Mutating a minibinder against the lectin domain of rice beta-galactosidase 1

An aspartate in a loop near the N terminus stood out at this site, placing a negative charge beside a surface made largely of beta strands. The target was the SUEL-type lectin domain of beta-galactosidase 1 from Oryza sativa subsp. japonica. All structures and binding effects described here were predicted by computer, and none was measured in a laboratory.

Target sequence: GEAGDAVTLSCGGGHAVSSVDVASFGVGRGRCGGYEGGCESKAAYEAFTAACVGKESCTVEITGAFAGAGCLSGVLTVQATC

Starting minibinder, 85 residues: GIYEFDPETGELRLIEEEEEEEGSILAKITFRIGEDGKIYGARAEIFDKDFDISLEEIAEIILEMYEENKNKPNKQIAIVFRRPQ

Modelled complex:
Amino acid sequence: GEAGDAVTLSCGGGHAVSSVDVASFGVGRGRCGGYEGGCESKAAYEAFTAACVGKESCTVEITGAFAGAGCLSGVLTVQATC
Amino acid sequence: GIYEFDPETGELRLIEEEEEEEGSILAKITFRIGEDGKIYGARAEIFDKDFDISLEEIAEIILEMYEENKNKPNKQIAIVFRRPQ
């Protein structure tokens, strides 16, 4: 199938990802920090946490499963602490 | 193409042309806030010619996200625009 889209996080400077702080998946243009509460993505949070925590760099495949009920696909926002 | 954000000027500059990729991702924005609270490694990758957000809007997104998070050092931020399914 058409799976091939992926996102890489990289902390740089020898630092590893210590936590994923935001993982949201929704629709919005020009408001990247505006997806609070209603479009949090447990699936994205779990995927990025599993792949990235403890790693300096990590790559996660983006899937439609990241969109929760009532959240349209469109914009993924991920914020991680290094 | 791949664009680099210059935090001193607030502008994006093309640094690498690349072929359009198949897939659902239209564009990616990534940057890091270092321990010193400054922006590092800020880039925009634009994969689809029909992506209707301008470079000026992308620069505004980077600055808005930076302003919201500048007192939280050591953050990696990614925003990915996907074609609606």

That aspartate, target Asp5, met the binder loop containing Ser24 and Ile25. Binder residues 74 to 82 formed a strand that paired, antiparallel, with the target backbone from Cys82 to Gly74, while a binder helix lay near target Arg29 and Cys32. Each design was made from, and compared with, the best one so far, called the parent.

Design 1, S24L+I25V+T30I+N69L, was predicted to be neutral. Leu24 lost the serine's hydrogen bonds to target Asp5, and the shorter Val25 kept Asp5 but let go of Ala6. Ile30 and Leu69 only grazed the target. The binder shifted and found new contacts at target His15 and Arg31, which may have offset the losses.

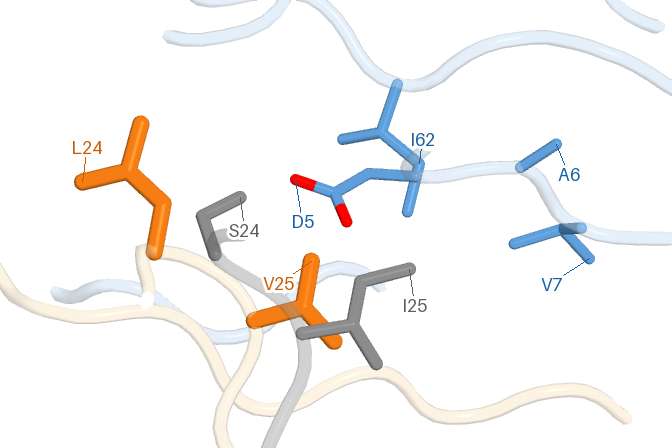
I25V and S24L near target Asp5, Ala6, Val7 and Ile62, with old side chains in gray, new ones in orange and target residues in blue. These views use one predicted model apiece and draw its polar contacts as dashes; some don't hold up in repeat predictions, and the text doesn't count them.

With S24L+I53M, design 2 left predicted affinity about where it was. Leucine has no hydroxyl, so position 24 held target Asp5 through its backbone alone. Met53 rested against target Gly30, where isoleucine had touched Arg29. The serine's side-chain hydrogen bond appeared dispensable.

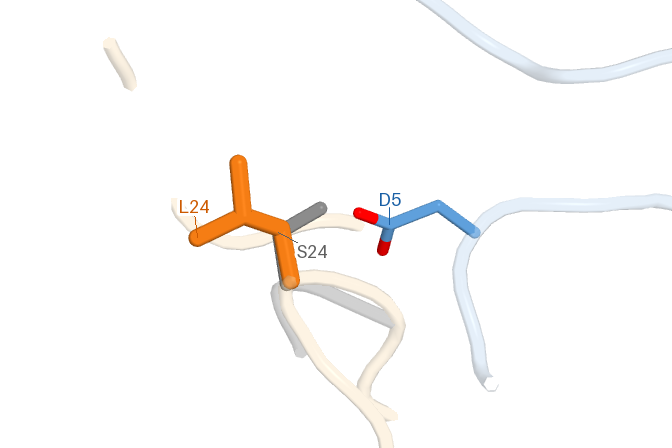
S24L beside target Asp5.

Design 3 carried I25F+M65V+K70R+I77F and was level with the parent by the score. The larger Phe25 extended its contacts to target Gly4, Val7 and Ile62, and Phe77 lay against target Gln79 as isoleucine had. Val65 and Arg70 made little or no contact. Binder Lys28 and Arg32 lost hydrogen bonds to the target backbone, possibly cancelling the extra packing.

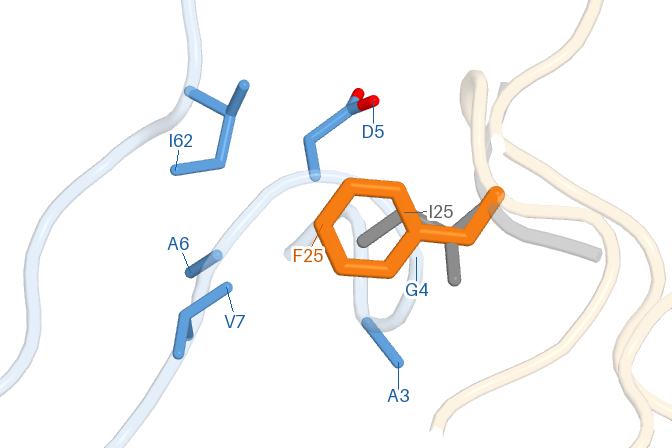
I25F with target Ala3 through Val7 and Ile62.

In design 4, E64R+N69Y+K75M+Q76Y, predicted affinity fell sharply. Binder Lys75 had formed a salt bridge with target Asp21, and the uncharged methionine leaned on Ala80 and Thr81 instead. Arg64, Tyr69 and Tyr76 gained hydrogen bonds to target Cys32, Gln79 and Thr8, respectively, yet strand residues Ile77, Val80 and Arg82 all lost packing. The missing salt bridge or crowding by the tyrosines could have been responsible, but no mutation was tested alone.

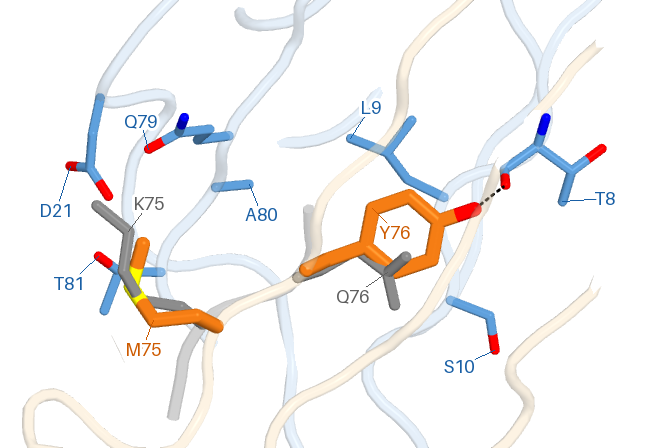
Q76Y and K75M among target Thr8, Leu9, Asp21, Ala80 and Thr81.

Design 5, E57W+V80E+R82T+Q85N, was predicted to be strongly deleterious. Binder Val80 had nestled against target Val7 and Leu76. Glutamate kept the backbone pairing but gave up that packing and brought a negative charge close to target Asp5, a likely source of repulsion. Trp57 also lost the salt bridge to target Arg29, and the short Thr82 no longer reached target Phe25 or Ile62. Asn85 merely brushed the target's N terminus, and the binder shifted. The blame could not be divided among these changes.

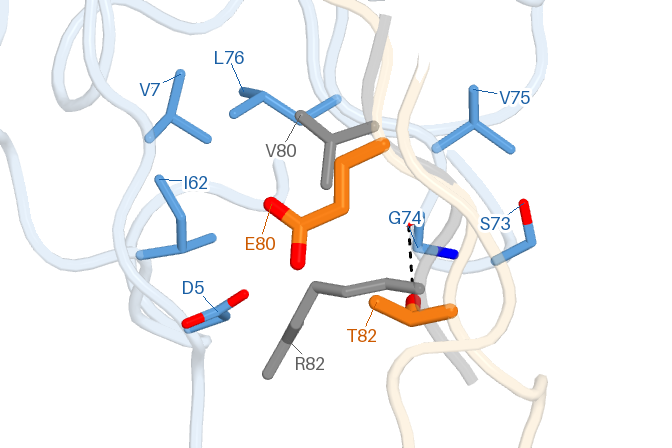
V80E and R82T near target Asp5, Val7, Ile62, Gly74 and Leu76.

For design 6, S24L+M65R, predicted affinity rose, and it replaced the starting sequence as parent. Met65 had only skimmed the target, whereas Arg65 lay against target Tyr35, and aromatic rings generally suit arginine's flat, charged tip. Leu24 kept its backbone hydrogen bond to target Asp5 and also packed against it. Binder Asn69 and Lys75 gained hydrogen bonds to target Gln79 and Thr81. S24L had already appeared in neutral designs, which hinted at a role for Arg65 without isolating it.

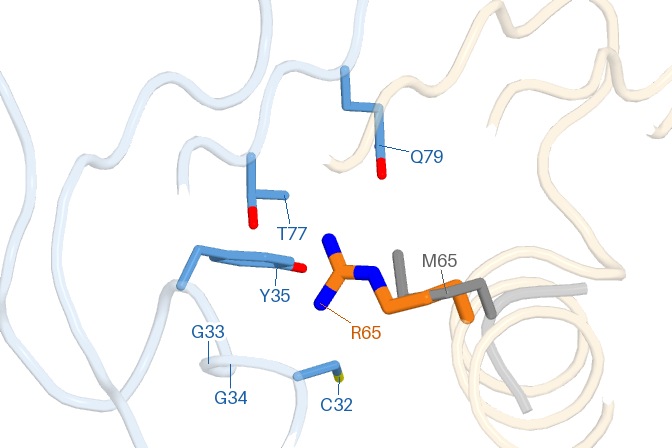
M65R with target Cys32 through Tyr35, Thr77 and Gln79.

Design 7 introduced E21K+E22N, with essentially no predicted effect. The binder glutamates had made only glancing contact with target Glu2 and Gly4. Lys21 found no lasting partner and Asn22 just reached target Ala3, so charge on this fringe seemed to matter little.

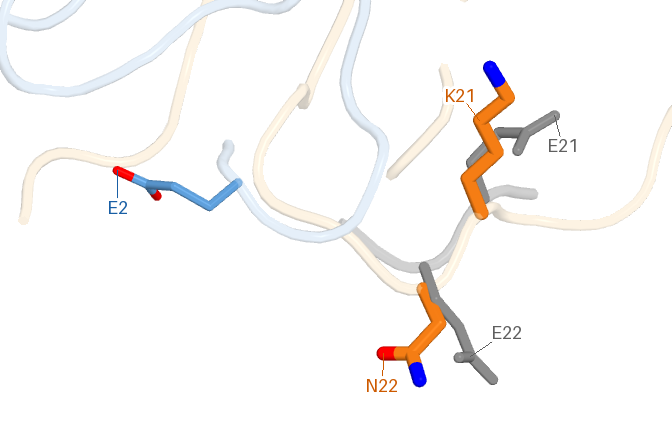
E22N and E21K near target Glu2.

L26A+I58L+N69L+R82L, design 8, was predicted to be harmless but no improvement. In the parent, Arg82 formed a salt bridge with target Asp5 and contacted Phe25, Ile62 and Thr63. Leu82 kept Phe25 and the backbone pairing with target Gly74, while the binder shifted and its Leu24 and Ile25 picked up Thr63 and Ile62. Nonpolar packing apparently could stand in for the charge. Leu69 lost the hydrogen bond to target Gln79, and positions 26 and 58 stayed off the interface.

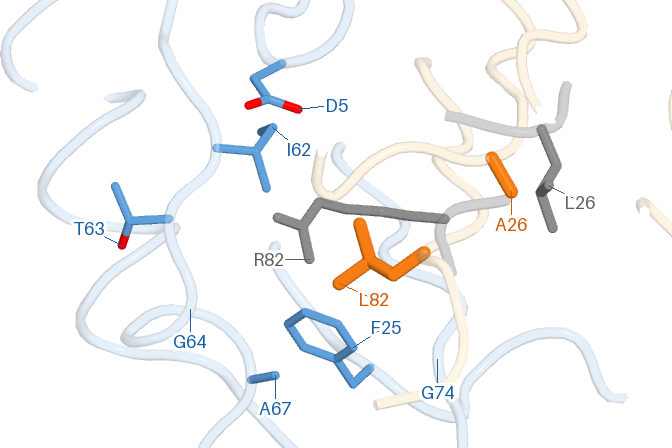
R82L and L26A with target Asp5, Phe25, Ile62, Thr63 and Gly74.

Design 9, I25V+I53M+Q76E+R82L, was slightly superior by the score and became the parent. Glu76 retained the glutamine's contacts and added a hydrogen bond to the backbone of target Ser10. Binder Leu24, Val25 and Leu82 now all touched target Ile62, forming a small hydrophobic cluster that may have compensated for the arginine's lost salt bridge. Val25 also gained a backbone hydrogen bond to target Asp5, while Met53 had no stable contact. The gain belonged to the set as a whole.

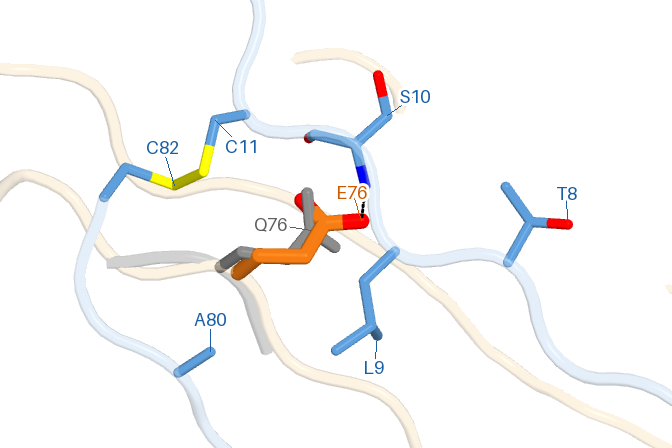
Q76E beside target Thr8 through Cys11, Ala80 and Cys82.

In design 10, F47Y+N69L, predicted affinity held steady. Tyr47 lost the phenylalanine's contact with target Gly4, and Leu69 replaced a hydrogen bond to target Gln79 with packing against the same residue. With small gains and losses elsewhere, this looked like an even trade.

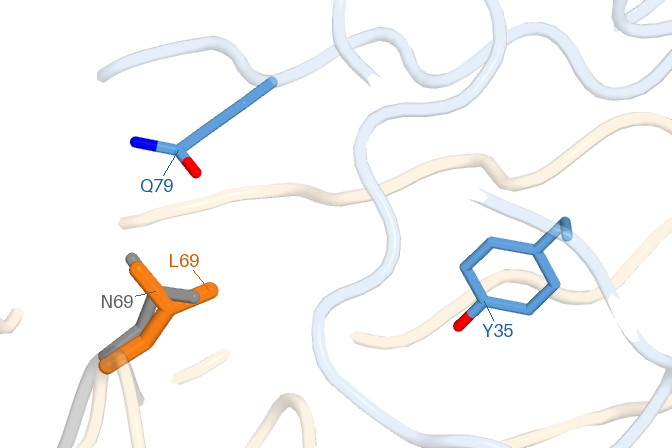
N69L near target Tyr35 and Gln79.

Design 11 combined G23R+I61R+R65T+E68R, and the predicted effect was slightly negative. Arg23 gained a salt bridge with target Asp5, but its neighbor Leu24 lost hold of target Asp5, Ile62 and Thr63. Thr65 gave up the arginine's contacts with target Tyr35 and Thr77, and Arg61 and Arg68 added almost no contact. The new salt bridge plausibly did not repay those losses, and the parent was retained.

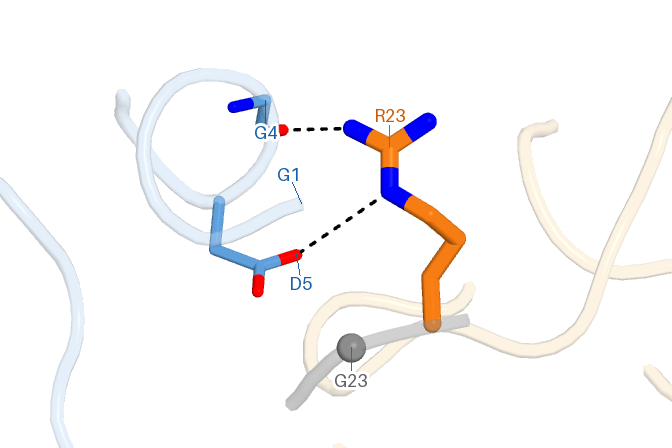
G23R with target Gly1, Gly4 and Asp5.

R32F+N74W made design 12 neither superior nor inferior by the score. Phe32 exchanged the arginine's hydrogen bond to the backbone of target Cys11 for contacts with Gly12 and Cys82. Trp74 preserved the pairing with target Cys82 and also reached His15. This end of the interface seemed to have room for aromatics without rewarding them.

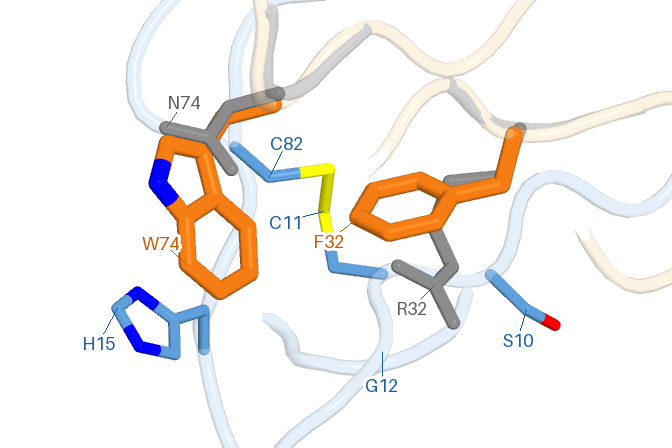
N74W and R32F around target Ser10, Cys11, Gly12, His15 and Cys82.

Design 13, T30I+F47Y+N69L+K72N, was predicted to be slightly beneficial and was carried forward. Leu69 again traded a hydrogen bond for packing against target Gln79. This time Tyr47 stayed on target Gly4, which binder Lys28 also engaged. Since F47Y+N69L had been neutral on the same parent, adding T30I+K72N apparently made the difference. Their own contacts did not explain it, as position 30 still only grazed target Thr8 and position 72 remained clear of the target.

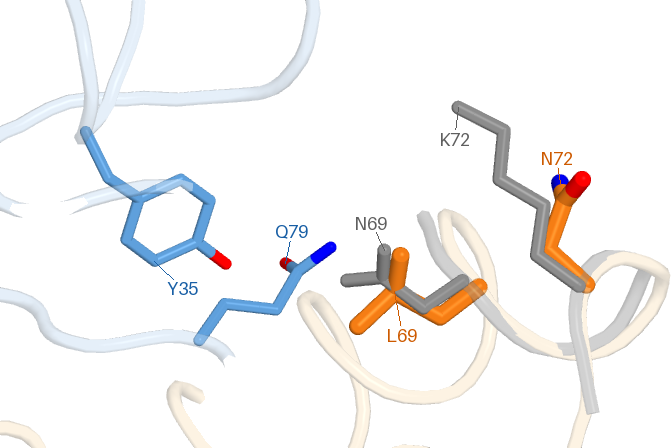
N69L and K72N with target Tyr35 and Gln79.

Design 14, E21H+K49P+D50N+E76Q, produced no real change in predicted affinity. The restored Gln76 made the same hydrogen bond to target Ser10 as glutamate, suggesting that this contact needed no negative charge. His21 lost the glutamate's hydrogen bond to target Gly4, and positions 49 and 50 remained outside the interface.

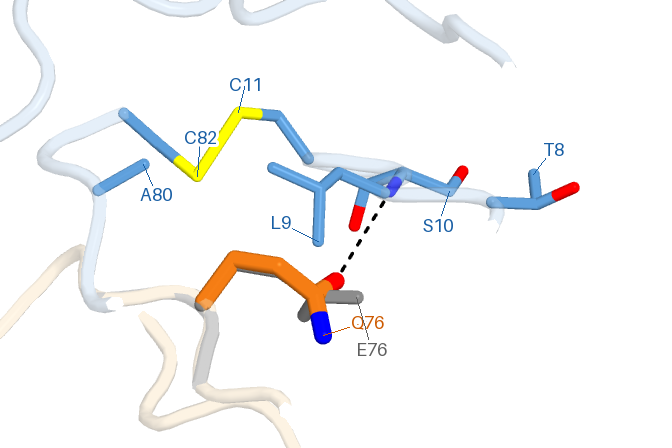
E76Q beside target Leu9, Ser10, Ala80 and Cys82.

K28F+R65V+K70R+N71D, design 15, was predicted to be neutral. Phe28 swapped the lysine's hydrogen bonds to the backbone of target Gly4 and Ala6 for hydrophobic contact with Val7. Val65 largely withdrew from target Tyr35 and lost a hydrogen bond to Gln79, while Arg70 and Asp71 had no partners. New contacts from binder Val25, Ile30 and Glu64 may have compensated, so Arg65 did not appear essential in this setting.

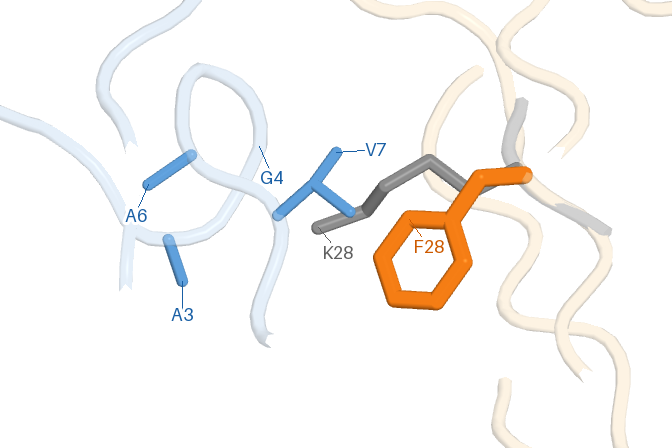
K28F near target Ala3, Gly4, Ala6 and Val7.

The best overall was design 13, with predicted affinity far above that of the starting sequence. It carried S24L+I25V+T30I+F47Y+I53M+M65R+N69L+K72N+Q76E+R82L, and its interface was modelled with confidence.

Final sequence: GIYEFDPETGELRLIEEEEEEEGLVLAKIIFRIGEDGKIYGARAEIYDKDFDMSLEEIAEIILERYEELKNNPNKEIAIVFLRPQ

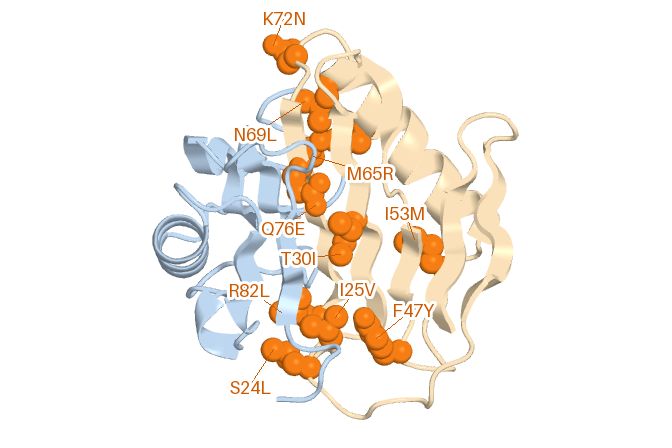
The whole final complex, with the target in pale blue, the binder in pale orange and side chains that differ from the start as orange spheres.

The predictions favored a binder built around strand pairing, with positions 74, 76, 78, 80 and 82 bonded to the backbone of target Cys82, Ala80, Val78, Leu76 and Gly74. Along that strand they favored lysine at 75 facing target Asp21, glutamate or glutamine at 76 for target Ser10, a small hydrophobic residue at 80, and enough length at 82, leucine or arginine, to reach target Phe25. Around it, the best design placed aliphatic residues at 24 and 25 against target Ile62, with their backbone bonded to Asp5, and arginine at 65 against target Tyr35, although that arginine could be replaced. Positions 28, 32 and 74 tolerated aromatics.

The changes to avoid, each seen only in combination, were chiefly an acid at 80 near target Asp5, a short side chain at 82, and loss of Lys75 alongside bulky residues at 69 and 76. Extra hydrogen bonds or salt bridges were not predicted to help in themselves, and were best sought with the existing strand and loop packing left intact.